# Reviewing a minibinder against Clostridium glycerol dehydrogenase

The target is glycerol dehydrogenase from Clostridium sp., possibly a single domain of it.

Target sequence: MAGTSRPCSGSEHMISHSIDYILGGRAPHGIQVALGTIISLMLYKEDYSVIIDIYKRLEISLPKLTREEFLRVMDYAPETRKGRYTIFDTIDDKKVYEDIYEELSHMGIF

Starting minibinder: MESFKEFAEKALEKAEKAWEKMVEEYRKSGSESAKDKAIQELAEAISSVVGEYLFKKLKEIKEKQ

In silico complex, binder last:
């Protein structure tokens, strides 16, 4: 489990904390952060396919969220690290969250 | 800074080490809970490597603004 001495906890941890707050937790911390990591790669517009393949090979099972749950989690996530510059500060149009949900749903993750 | 491919390969290396640890702990204990713990550790290790990469990307993004 990551401690406070790690280099900056980023959006992947913010998403996990938001899942805890908004939904009461849906998986062990490391698994929620694994989901947050995929979502973060998508927010940064980085290639996430290698990480998805690794999760599948290692049989890591990510928690499934409904569209409403996901959108609530993403809306709250920036509040978990107020005062820090994060990838959320670059997002002008929350339609990006809908696009991410659709892609995750298409891949069978949601 | 390293390319994303290099970071992804580091994530795989960490995953392989955690996998080896899971196998060893299972062999010692025969415990199903040891498997669950190792899977969580795998997920954390991968997330740590990707998180370092994304932190560096965030700094680049901020510098361009």
């Amino acid at each position: 489990m990551a401690g406070t001495s790690r280099p900056c906890s980023g959006s992947e941890h913010m998403i996990s904390h938001s899942i805890d707050y908004i939904l009461g937790g849906r998986a062990p911390h490391g698994i929620q952060v694994a989901l947050g990591t995929i979502i973060s790669l998508m927010l940064y517009k980085e290639d996430y396919s290698v990480i998805i393949d690794i999760y599948k090979r290692l049989e890591i099972s990510l928690p499934k969220l409904t569209r409403e749950e996901f959108l609530r989690v993403m809306d709250y996530a920036p509040e978990t690290r107020k005062g820090r510059y994060t990838i959320f500060d670059t997002i002008d149009d929350k339609k990006v969250y809908e696009d991410i949900y659709e892609e995750l749903s298409h891949m069978g993750i949601f | 800074m390293e390319s994303f491919k290099e970071f992804a390969e580091k994530a795989l290396e960490k995953a392989e080490k955690a996998w080896e640890k899971m196998v060893e702990e299972y062999r010692k204990s025969g415990s199903e809970s040891a498997k669950d713990k190792a899977i969580q550790e795998l997920a954390e290790a991968i997330s740590s490597v990707v998180g370092e990469y994304l932190f560096k990307k965030l700094k680049e993004i901020k510098e361009k603004q």

All structures and effects on binding described here are computed predictions, not measurements.

## Step 1: E16F, Q40D, L54M

Binding under E16F, Q40D and L54M is predicted to improve. On binder helix 1, F16 replaces an unengaged glutamate and lies against target I54, R57 and L58, a largely greasy patch suited to a ring. On helix 2, D40 adds hydrogen bonds to the target backbone at G30 and I31. The flexible M54 keeps leucine's contacts with target S40, L41 and Y44, reaches E12 and gains a backbone hydrogen bond to Y44. Any of these could contribute, and all enter the parent sequence.

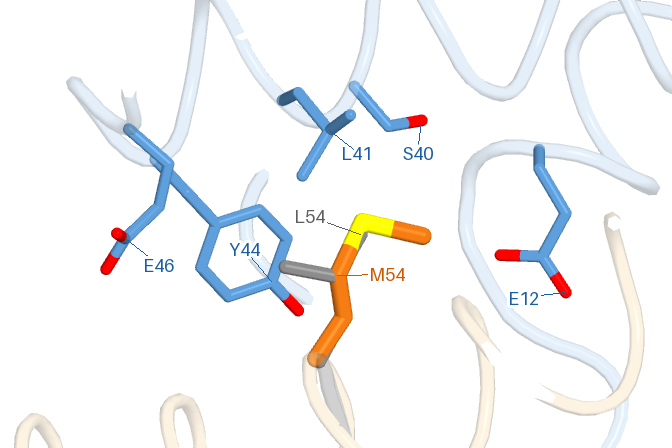
L54M beside target E12, S40, L41, Y44 and E46, with the old side chain gray, the new one orange and target residues blue. The close-ups each come from a single predicted structure, whose polar contacts are dashed; the text counts only contacts that most of the models share.

## Step 2: A8M, D40Q, Q65I

With A8M, D40Q and Q65I, the predicted association deteriorates. In helix 1, M8 only grazes target V50, where alanine fitted snugly. Q40 gives up the hydrogen bonds to the target backbone, and the binder's terminal I65 loses glutamine's hydrogen bond to target Y85. Each loss is a plausible cause, and the parent sequence stays.

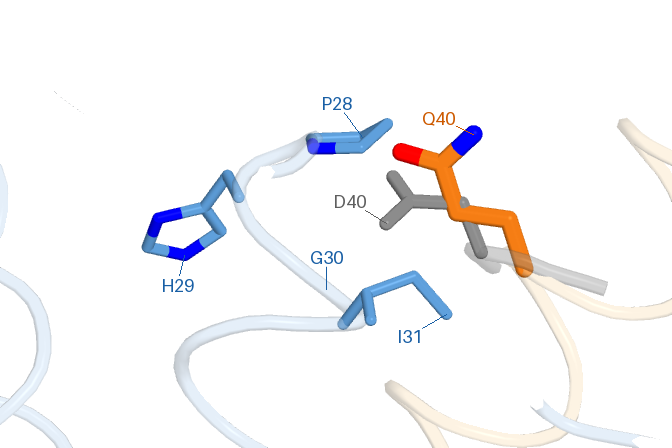
D40Q beside target P28, H29, G30 and I31.

## Step 3: W19Y

The W19Y binder is expected to bind much like the parent sequence. This helix 1 tyrosine rests on target L58, which tryptophan only brushes, but the closer fit brings no clear gain and is not adopted.

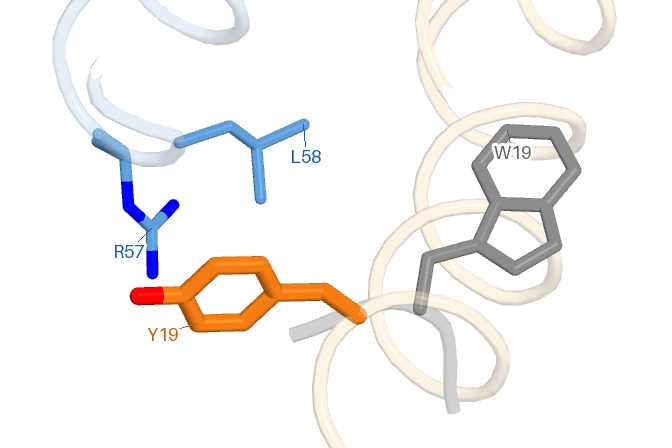
W19Y beside target R57 and L58.

## Step 4: S47G, Y53W

Following S47G and Y53W, the target is predicted to be bound better than by the parent sequence. Both helix 2 mutations remove a hydrogen bond: serine's to target T37 and tyrosine's to target E46. W53 still leans on E46, while G47 makes only glancing contact. Glycine might let the helix settle closer, but the contacts do not explain the gain. Both are carried forward.

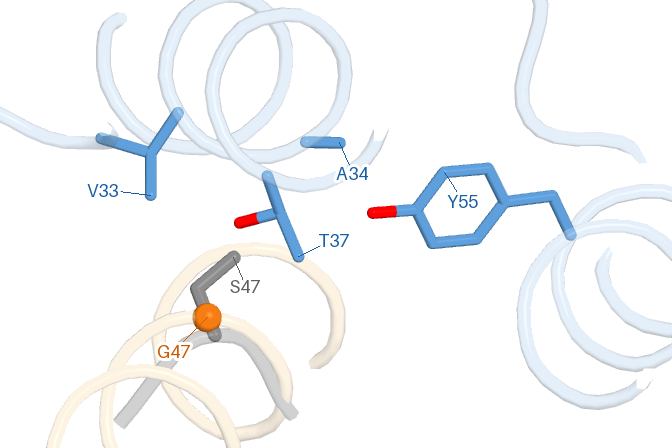
S47G beside target V33, A34, T37 and Y55.

## Step 5: E52N

In modelled binding, the E52N variant is about unchanged. Neither side chain at this helix 2 position holds a steady target contact, so the charge probably matters little. The parent sequence keeps E52.

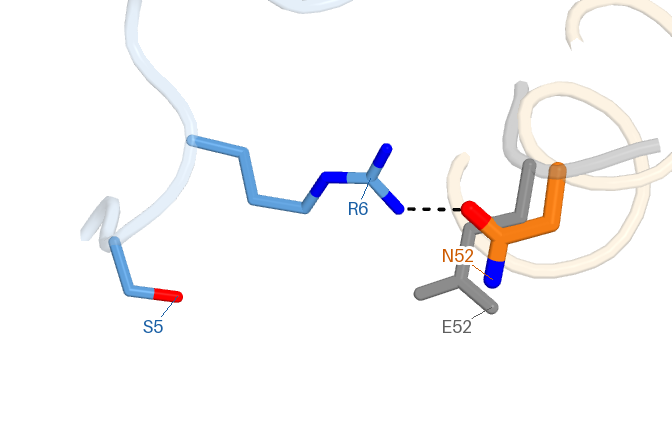
E52N beside target S5 and R6.

## Step 6: L12K, W19Y, K62R

Binding under L12K, W19Y and K62R is computed to improve. In helix 1, K12 keeps leucine's contact with target I54 and adds V50, presumably through its long hydrocarbon stem. Y19 replaces a now disengaged tryptophan, meeting target L58 and hydrogen-bonding to E59. On helix 2, R62 lies on target Y85 as lysine does. Since W19Y alone is neutral in step 3, the gain may depend on its companions or the changed background. All three join the parent sequence.

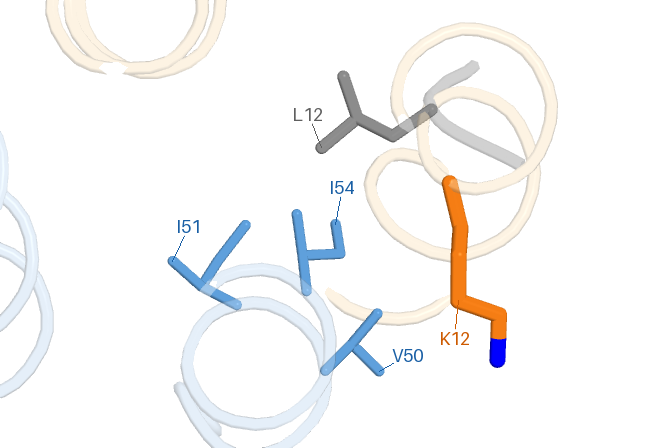
L12K beside target V50, I51 and I54.

## Step 7: K57V

With K57V, the modelled association weakens. Both side chains touch target Y44 from helix 2, but valine is shorter, less suited to a helix and lacks a positive charge near target E46. Elsewhere, binder E20 loses its salt bridge to target R57. The cause is uncertain, and the binder keeps K57.

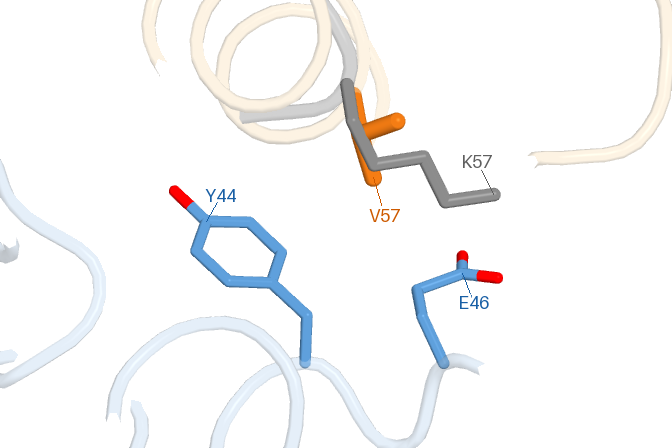
K57V beside target Y44 and E46.

## Step 8: V23L

The V23L binder is predicted to hold the target about as tightly as the parent sequence. Neither residue engages the target from this helix 1 position, and the mutation is set aside.

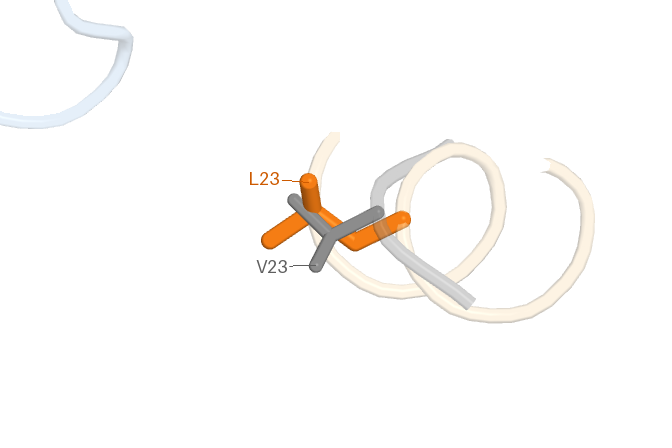
V23L, with no target residue close enough to draw.

## Step 9: F4D, E44R, L58Y

Following F4D, E44R and L58Y, binding is expected to be far worse than for the parent sequence. In helix 1, D4 abandons phenylalanine's packing against target L41, E46 and I51 and puts a negative charge near E46. On helix 2, R44 loses glutamate's hydrogen bond to target H29. Y58 gains one to target D89 but loses leucine's contact with I87. Lost hydrophobic packing and charge repulsion probably both contribute, and none of these mutations is kept.

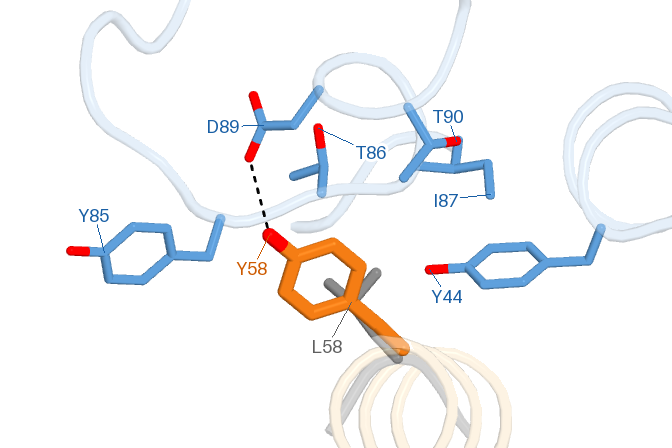
L58Y beside target Y44, Y85, T86, I87, D89 and T90.

## Step 10: F4A, F55Y

The variant with F4A and F55Y is impaired in predicted binding. A4 still touches target E46 but no longer reaches L41 or I51. On helix 2, Y55 loses phenylalanine's contact with target P7. Both mutations give up nonpolar packing, so either could be responsible, and the parent sequence stands.

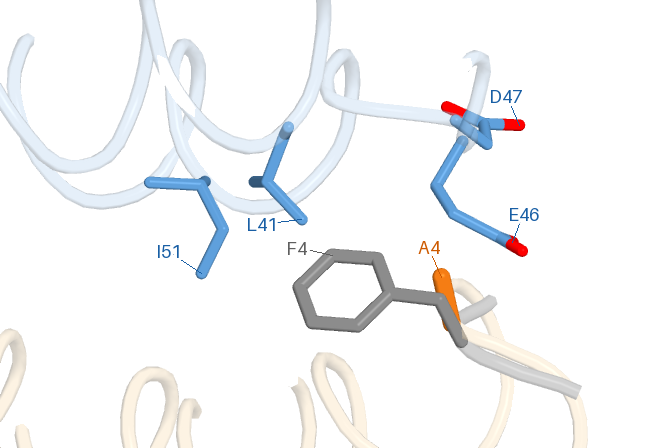
F4A beside target L41, E46, D47 and I51.

## Step 11: F4Y, K35R, E52L

Binding under F4Y, K35R and E52L is predicted to be severely impaired. Y4 keeps target L41 and E46 but trades I51 for D47, perhaps because its hydroxyl prefers polar surroundings. On helix 2, R35 preserves lysine's salt bridge to target E59, and L52 picks up a contact with target C8. Binder E20 also loses its salt bridge to target R57. These shifts do not clearly account for so large a drop, and the mutations are discarded.

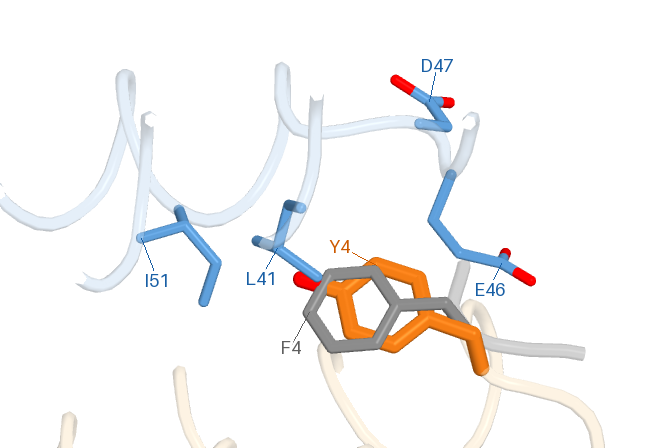
F4Y beside target L41, E46, D47 and I51.

## Step 12: L58K

With L58K, the computed association deteriorates sharply. On helix 2, leucine nestles among target Y44, Y85, T86 and I87. Lysine retains only Y85, adding a hydrogen bond to its backbone. That bond apparently cannot repay the lost packing, so the binder keeps L58.

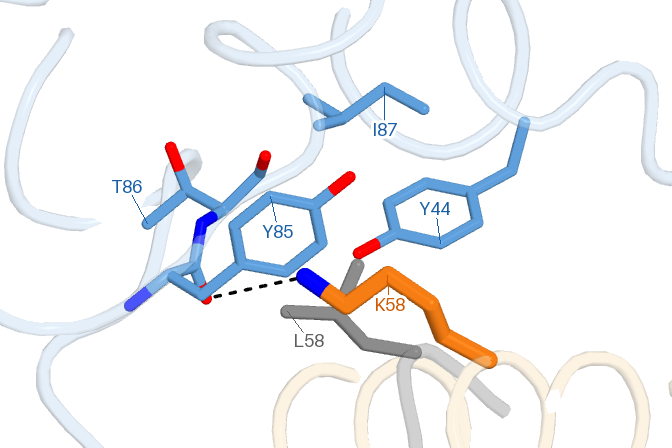
L58K beside target Y44, Y85, T86 and I87.

## Step 13: R27E

The R27E binder is expected to bind about as well as the parent sequence. Neither side chain has a lasting target contact here on helix 1, which probably explains why charge reversal is tolerated. Binder R27 stays.

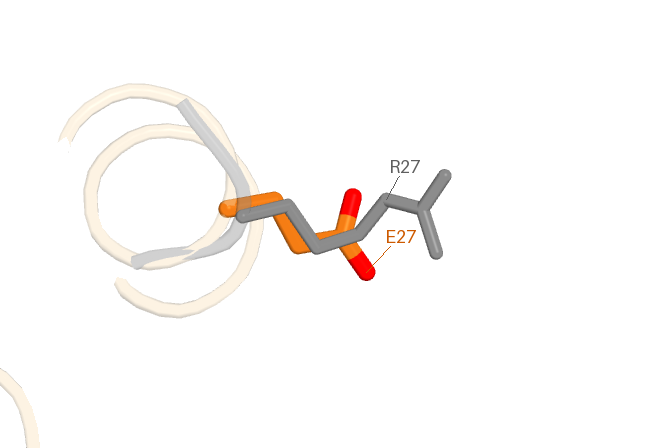
R27E, with no target residue close enough to draw.

## Step 14: Y19H, A43Y, L58W

Following Y19H, A43Y and L58W, the target is predicted to be bound far worse than by the parent sequence. H19 stays on target L58 but loses the hydrogen bond to E59. On helix 2, Y43 loses alanine's contacts with target G30, I31 and I60, suggesting that a ring does not fit there. W58 keeps all of leucine's partners, so any harm from it might lie in bulk or shape. None is carried forward.

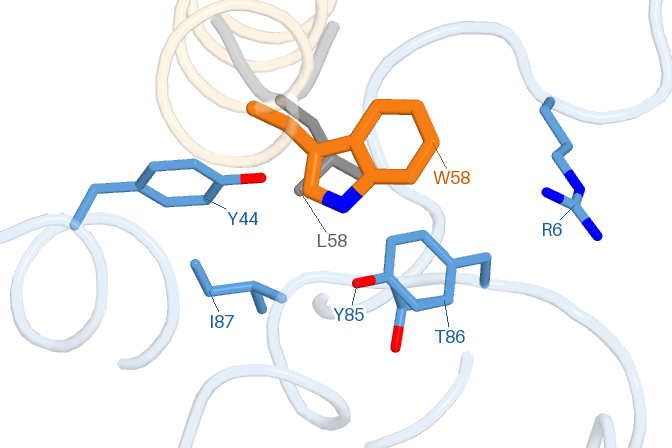
L58W beside target R6, Y44, Y85, T86 and I87.

## Step 15: K12T, S48E, I61L

In modelled binding, the variant with K12T, S48E and I61L is impaired. The shorter T12 touches target I54 but misses V50. On helix 2, E48 barely meets the target, much like serine, and L61 keeps isoleucine's contact with target Y44. Lost reach at binder position 12 is a possible cause, though not isolated. The parent sequence is retained.

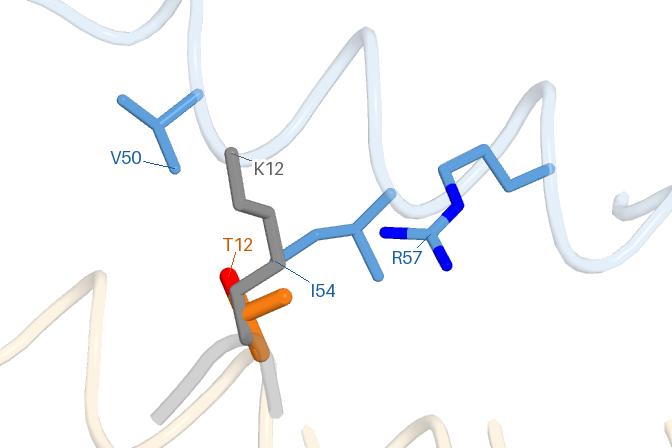
K12T beside target V50, I54 and R57.

## Step 16: A11V

Binding under A11V is predicted to improve. Alanine has no steady contact from this helix 1 position, whereas valine reaches target I54. The added methyl groups likely extend the hydrophobic packing there, and V11 is adopted.

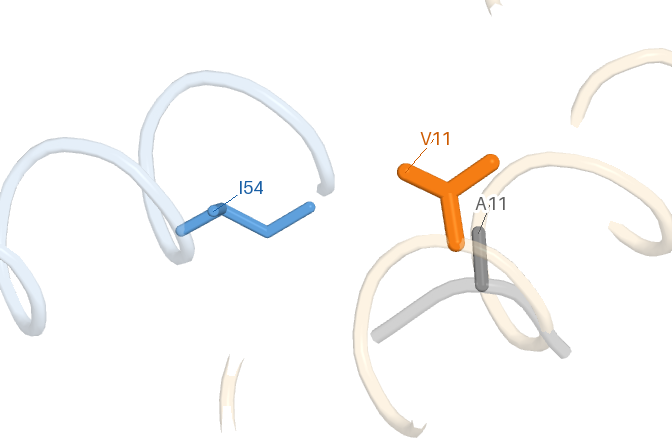
A11V beside target I54.

## The resulting design

The step 16 design is the best overall, with a confidently modelled interface and far better predicted binding than the start. It carries A11V, L12K, E16F, W19Y, Q40D, S47G, Y53W, L54M and K62R.

Final sequence: MESFKEFAEKVKEKAFKAYEKMVEEYRKSGSESAKDKAIDELAEAIGSVVGEWMFKKLKEIREKQ

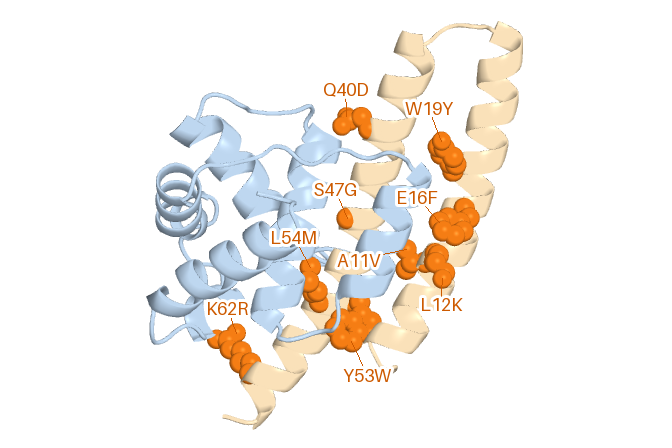
The final complex, with the target pale blue, the binder pale orange and side chains that differ from the start as orange spheres.

## What the target wants

The predictions favor nonpolar cover for target V50, I54 and L58, supplied on binder helix 1 by A8, V11, F16, Y19 and the stem of K12. They also favor keeping binder F4 against target L41 and I51: every replacement loses I51 and appears in a poorer design, though never alone.

On binder helix 2, the favored arrangement places M54, K57 and L58 around target Y44, with W53 on target E46 and small residues at binder positions 43 and 47. Favored polar links join binder D40 to the target's G30 and I31 backbone, Y19 to target E59, E20 to target R57, E44 to target H29 and Q65 to target Y85.

Single mutations give the firmest guidance, favoring valine over alanine at binder position 11, lysine over valine at 57 and, most strongly, leucine over lysine at 58. Combined mutations also caution against aromatics at binder positions 43 and 58 and an acid at 4. Binder positions 23, 27 and 52 tolerate the single changes tried, with no predicted gain.